Side-chain replacements in a minibinder against a LAGLIDADG homing endonuclease protein

The target was a homing endonuclease LAGLIDADG domain-containing protein from the Parcubacteria group.

Target sequence: MSKKISYEYIRGLVESKGSFAFTSNNRKSAAGNIINVRIPTFSIGIHERDQDLLCSIRDTMGLENKVYNYKSSNKDGYNRGGRVLLIVREIGNLKNVIVPFFYNKLAGYRRTQFDKWLEDIGKDPRVPESYKIIYRLHKNNFYKNNQKFVDDVCQQTS

Starting minibinder sequence: GVDALAALLMRLHREGRLTDEKAIAFFQAAERALERVRAAAEAGELSNEETAERMARISRFYDELFAVMFKYIKANGGKNEELMSFLKRL

Here is the predicted structure of the unmutated complex.
Amino acid sequence: MSKKISYEYIRGLVESKGSFAFTSNNRKSAAGNIINVRIPTFSIGIHERDQDLLCSIRDTMGLENKVYNYKSSNKDGYNRGGRVLLIVREIGNLKNVIVPFFYNKLAGYRRTQFDKWLEDIGKDPRVPESYKIIYRLHKNNFYKNNQKFVDDVCQQTS
Amino acid sequence: GVDALAALLMRLHREGRLTDEKAIAFFQAAERALERVRAAAEAGELSNEETAERMARISRFYDELFAVMFKYIKANGGKNEELMSFLKRL
């Protein structure tokens, strides 16, 4: 029997340790042009001692993403310990899991970050067009207080 | 063009003739238009300005399509299994 972490616990952790941001990449096209893209990115980063907790959060959210352990050492010789990260960039996971999980569920600064992130997904021309479905679902009230739609369309189970 | 698609979409919506299959077809037509613009730009056949103009037109069509889809789904009481499955897979 697997241990289940409450959804509200996850939301509380994300208020402090989560991030709704963009990964910026410069890519070369086949013609040699430099293309700057911004990829919508959700992440949670916590101390490596809590790797099992982060894996449990990932599993509870229904995600299959690898949890990465990044060792960090101070050049002064002090061991600060590493960090574990859950990073989500896939359109399907963002659209069907991340956005509905946090929509109207965040309170502090993270709510402001999340709301701006949704707007930026639609409005920043450097975001690939394929990601802009997330903004259109948001803008057209697909996510807003419509539990039936969220359950029918955006639910993702592993 | 996408202007013709938008006119047809709006007509079908006004006449209550949208279906899940037709809504999906509109989305797929927009995806094909998008891919053609990207391919032409990659091949150097479009200026940056021409590319931006065509991308903006396609983006506006997507905006209209999603607004119409929301109203269509709501009018159908959310019984849009094919369209919902399609949106989930994107």

Every structure and binding outcome here was predicted by computation, and none was measured in an assay.

The K79L variant of the binder gained predicted affinity over the starting design. Lys79, in a binder loop, had only grazed the target's Lys148, whereas leucine settled against the target's Phe142. The binder's Leu87 also reached Phe142 and its Lys88 leaned on the target's Asn96 and Phe149, although its Leu34 left the target's Glu129. A nonpolar side chain probably suited this aromatic patch, though the gain may also have owed something to those neighbouring changes. This design became the baseline.

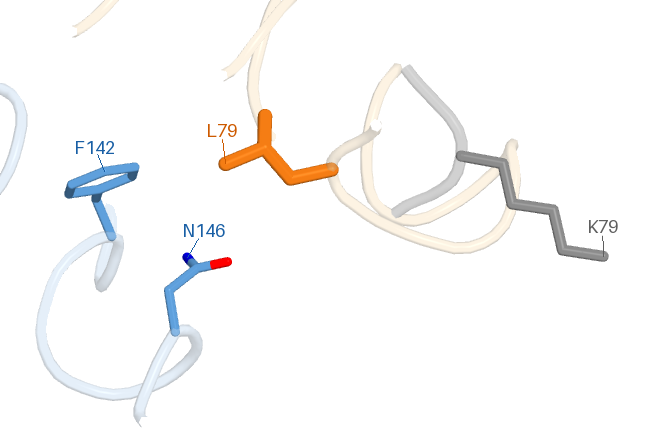
K79L is shown with the old binder laid onto the new pose, the old side chain gray, the new one orange, and target residues Phe142 and Asn146 blue. Dashes in these pictures mark polar contacts in a single prediction; the description keeps to bonds found in a majority of the models.

Following M84F, computed affinity was maintained at about the baseline level. Met84, in the binder's fourth helix, had rested against the target's Phe142, Asn146 and Phe149. The stiffer phenylalanine ring kept only Phe142, so an aromatic side chain apparently offered no advantage, even among aromatic neighbours. Methionine stayed.

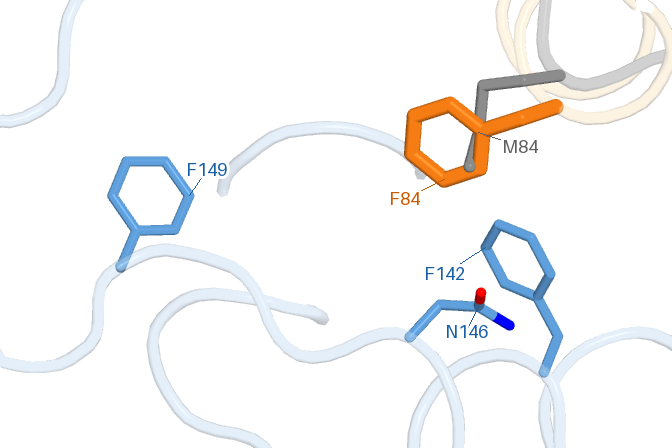
M84F is shown with target residues Phe142, Asn146 and Phe149.

For F66E, the predicted outcome was a large loss of affinity. Phe66, in the binder's third helix, had lain against Ile133, Arg136 and Leu137 on a target helix. With glutamate, the binder could not be placed reliably, leaving no new contacts to interpret. Trading a large hydrophobic ring for a charge that prefers water presumably spoiled the fit, and the replacement was dropped.

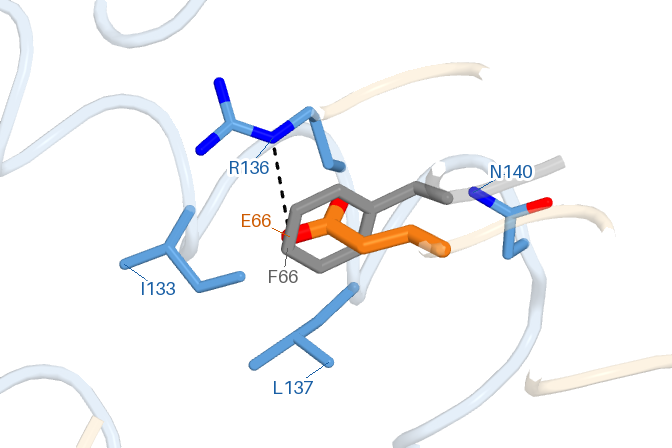
F66E is shown with target residues Ile133, Arg136, Leu137 and Asn140.

Now, when it came to E42P, modelled binding got worse. Glu42, in the binder's second helix, had just brushed the target's Ala30, and proline made no lasting contact. Elsewhere, the binder's Arg38 and Tyr62 met the target's Glu129, while its Lys88 lost the target's Phe149. Proline cannot donate a backbone hydrogen bond, so it may have disturbed the helix. Glutamate was kept.

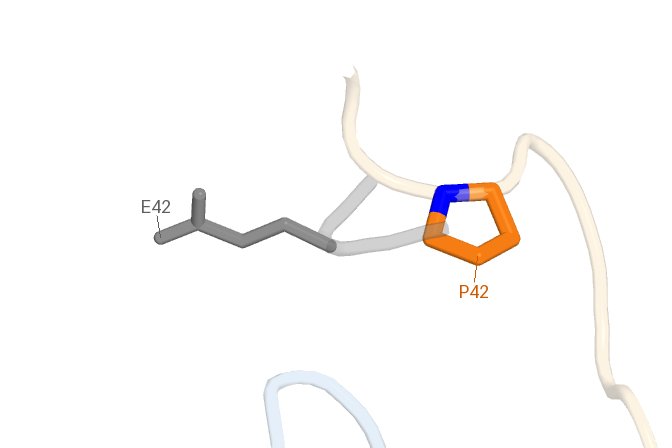
E42P is shown with the old binder laid onto the new pose and no target residue near enough to draw.

The E42D variant seemed, by prediction, to bind about as strongly as the baseline. Where glutamate had skimmed the target's Ala30, aspartate formed a backbone-to-backbone hydrogen bond with it, and the binder's Leu34 regained the target's Glu129. These contacts brought no evident benefit, so the baseline stood.

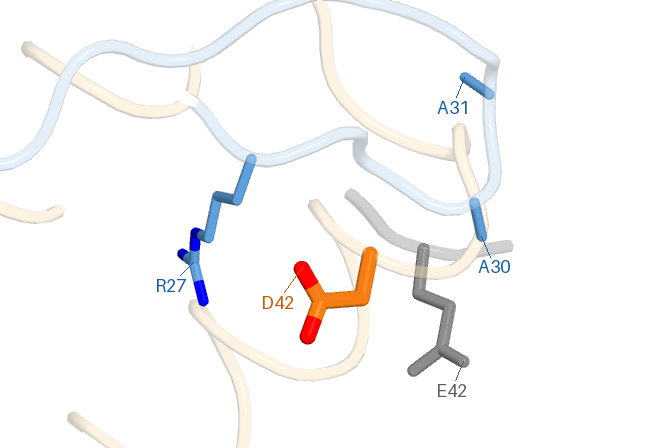
E42D is shown with target residues Arg27, Ala30 and Ala31.

The F70M variant kept its predicted affinity. Phe70, in the binder's third helix, had covered the target's Leu137, Asn140 and Phe142, and methionine still reached Asn140 and Phe142. The binder's Tyr62 gained the target's Glu129, while its Leu79 and Lys88 no longer lay against the target's Phe142 and Asn96, respectively. A flexible hydrophobic side chain seemed an adequate stand-in for the ring, but it was not carried forward.

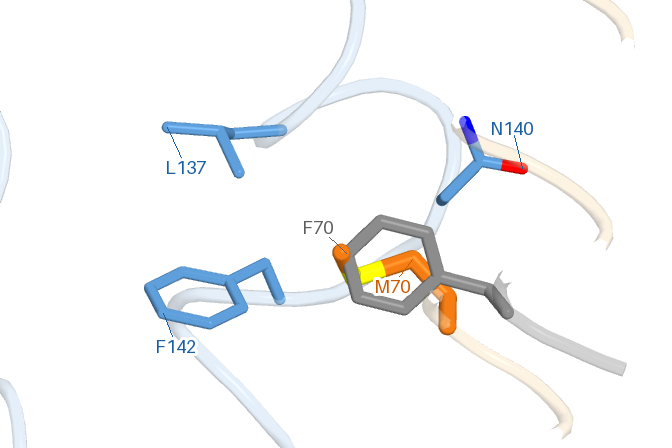
F70M is shown with target residues Leu137, Asn140 and Phe142.

Following N48D, computed affinity increased over the baseline. Asn48, in the binder's third helix, had scarcely reached the target's Asn33. Aspartate formed hydrogen bonds with Ser29 and Asn33, both in target strands, and the binder's Leu34 came against the target's Glu129. A carboxylate is a stronger hydrogen-bond acceptor than an amide of similar size, which probably suited these polar partners. The baseline now carried K79L+N48D.

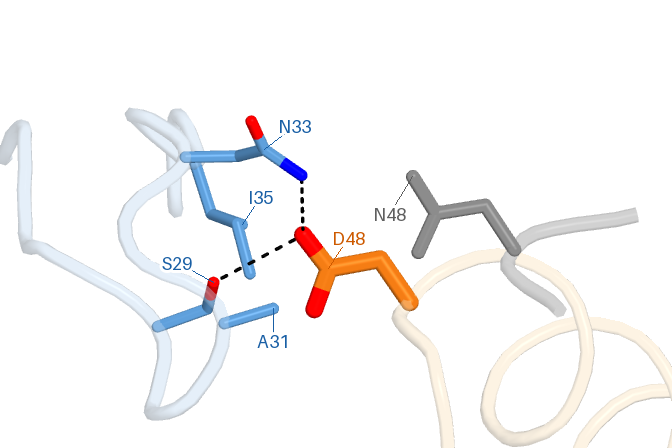
N48D is shown with target residues Ser29, Ala31, Asn33 and Ile35.

For F70N, the prediction was a steep loss of affinity. Asparagine hydrogen-bonded to the backbone of the target's Asn140, but gave up the ring's close fit against Leu137, Asn140 and Phe142. The binder shifted, its Asp63 forming a salt bridge with the target's Lys139 and its Phe66 meeting the target's Asn140. Meanwhile, its Asp48 lost the hydrogen bonds to the target's Ser29 and Asn33, and its Ser59 lost the bond to the target's Glu129. Since methionine had been tolerated, hydrophobic bulk here likely helped hold the whole binder in place. Phenylalanine was retained.

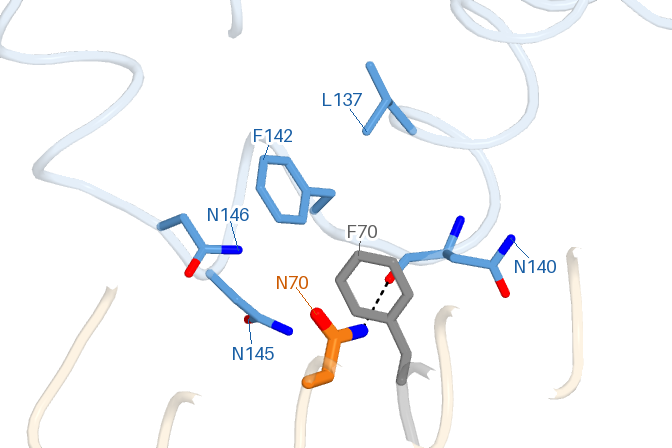
F70N is shown with target residues Leu137, Asn140, Phe142, Asn145 and Asn146.

When it came to M84I, modelled binding stayed about where it was. The shorter, branched isoleucine kept the target's Phe149 but let go of Phe142 and Asn146, while the binder's Leu87 picked up the target's Leu137. Together with M84F, this suggested that the position accepted hydrophobic side chains of quite different shapes. The baseline did not change.

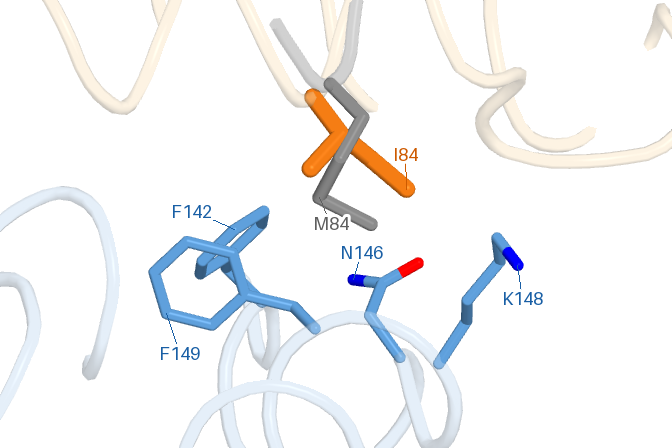
M84I is shown with target residues Phe142, Asn146, Lys148 and Phe149.

It seemed from the prediction that the G44F variant bound far less strongly than the baseline. Gly44, in a binder loop, had made only glancing contact with the target's Ala30, and phenylalanine found no stable partner. The contacts did not explain so large a loss. Perhaps the loop needed a backbone shape that glycine adopts more easily than other residues. Glycine stayed.

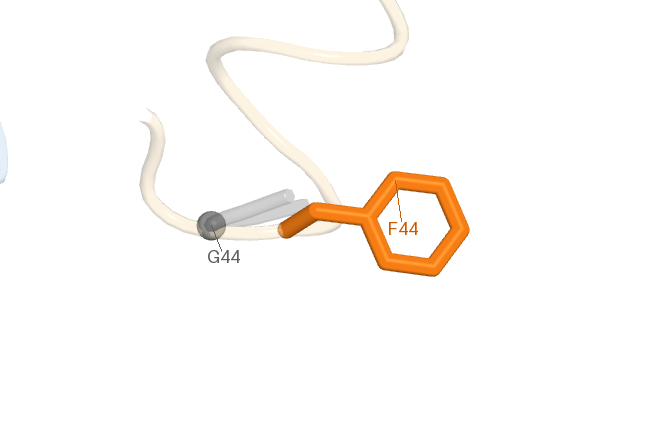
G44F is shown with the old binder laid onto the new pose and no target residue within drawing range.

The L79R variant held on to its predicted affinity. Leucine's contact with the target's Phe142 disappeared, and arginine made no consistent contact of its own. However, the binder's Ile73 now met Phe142, and its Phe70 exchanged the target's Leu137 for Asn141. Ile73 may have compensated, and evidently a positive charge at position 79 was not harmful in itself. Leucine remained in the baseline.

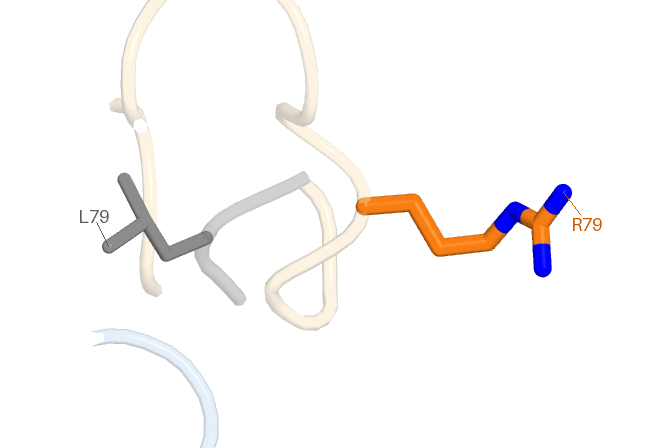
L79R is shown with the old binder laid onto the new pose and no target residue close enough to appear.

Following F70M, this time on the baseline containing Asp48, computed affinity was maintained. Methionine again kept the target's Asn140 and Phe142 while losing Leu137, and the binder's Leu79 gained the target's Phe149. This supported the idea that hydrophobic character mattered more here than aromaticity. The replacement was not adopted.

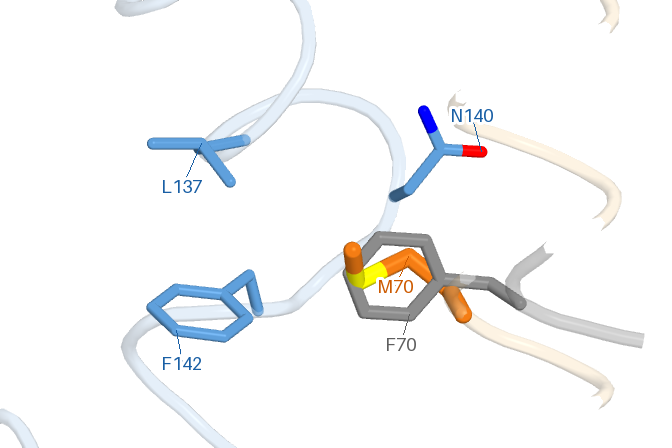
F70M is shown beside target residues Leu137, Asn140 and Phe142.

For Y62D, the predicted outcome was essentially no change in affinity. Tyr62, in the binder's third helix, had leaned on the target's Arg136. Aspartate kept that contact and added a salt bridge to it, but also sat near the like charge of the target's Glu129. The binder's Ser59 gained a hydrogen bond to the target's Lys132. Attraction and repulsion may have roughly cancelled, and tyrosine stayed.

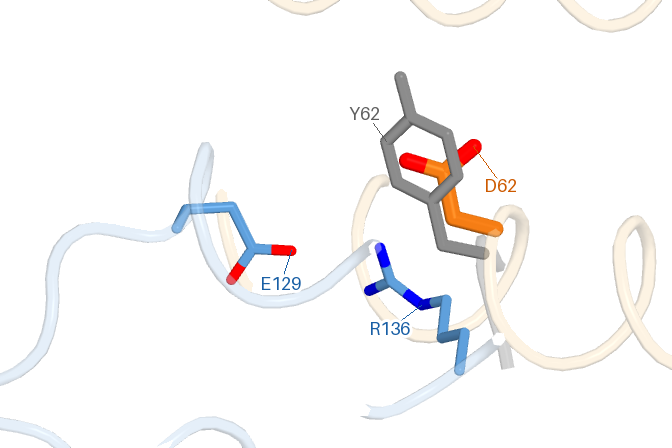
Y62D is shown with target residues Glu129 and Arg136.

Now, with D48W, modelled binding got worse. Aspartate's hydrogen bonds to the target's Ser29 and Asn33 vanished, and the bulky tryptophan merely brushed Asn33. As asparagine had also made little contact, this site appeared to reward a small, strong hydrogen-bond acceptor. Aspartate was kept.

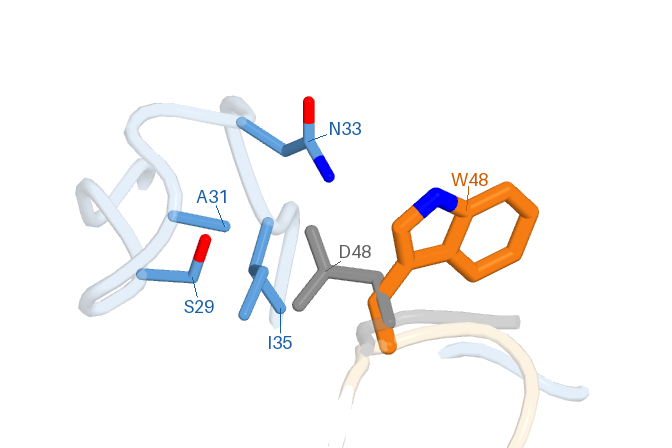
D48W is shown with target residues Ser29, Ala31, Asn33 and Ile35.

The L90Q variant appeared, by prediction, to bind more strongly than the baseline. Leu90, at the binder's C-terminus, had rested on the target's Ile133. Glutamine only skimmed the target's Ile91, Lys95 and Ile133, while the binder's Tyr62 gained contact with the target's Glu129. These contacts did not clearly explain the gain, though a polar residue may have been more comfortable at the chain's end. The replacement was carried forward.

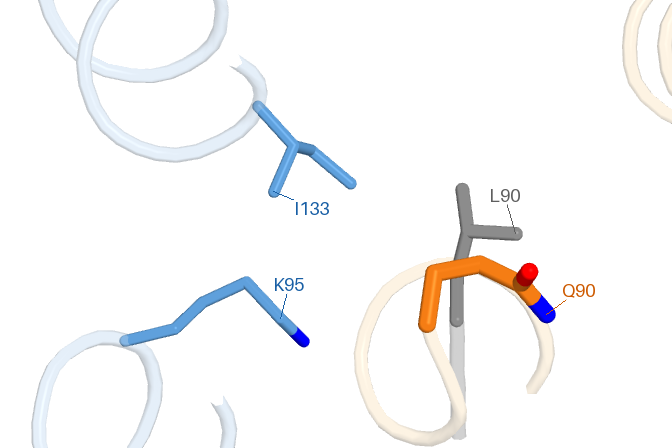
L90Q is shown with target residues Lys95 and Ile133.

The best design overall was therefore K79L+N48D+L90Q. It was predicted to bind far better than the start, with a confidently modelled interface.

Final binder sequence: GVDALAALLMRLHREGRLTDEKAIAFFQAAERALERVRAAAEAGELSDEETAERMARISRFYDELFAVMFKYIKANGGLNEELMSFLKRQ

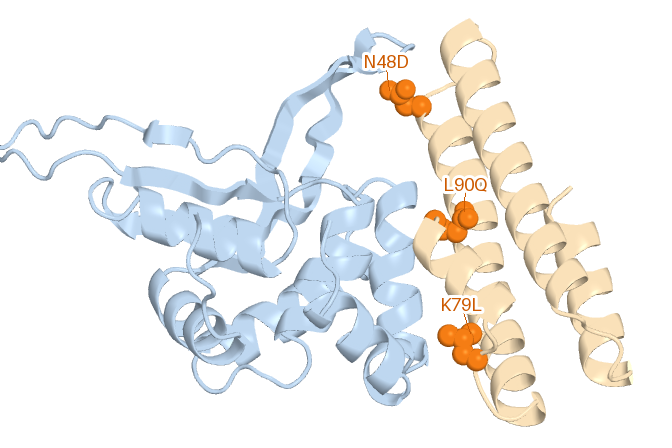
The whole final complex is shown with the target pale blue, the binder pale orange, and side chains that differ from the start as orange spheres.

So what did this target want from a binder? The predictions favored large hydrophobic side chains against the target's Ile133, Leu137 and Phe142: phenylalanine at binder position 66, and phenylalanine or methionine at 70. The binder's Leu79, Met84 and Leu87 extended that surface across the target's Phe142 and Phe149, with position 84 accepting other hydrophobic shapes and position 79 tolerating arginine.

Around this core, the predictions favored aspartate at binder position 48, facing the target's Ser29 and Asn33, and glutamine over leucine at 90. The binder's Ser59 and Asp63 made polar contacts with the target's Arg136, and its Leu87 and Lys88 made backbone hydrogen bonds with the target's Lys95, though no replacement tested these. On the binder, the choices to avoid, by prediction, were a negative charge at 66, a small polar side chain at 70, tryptophan at 48, proline at helical position 42 and a bulky ring in place of Gly44.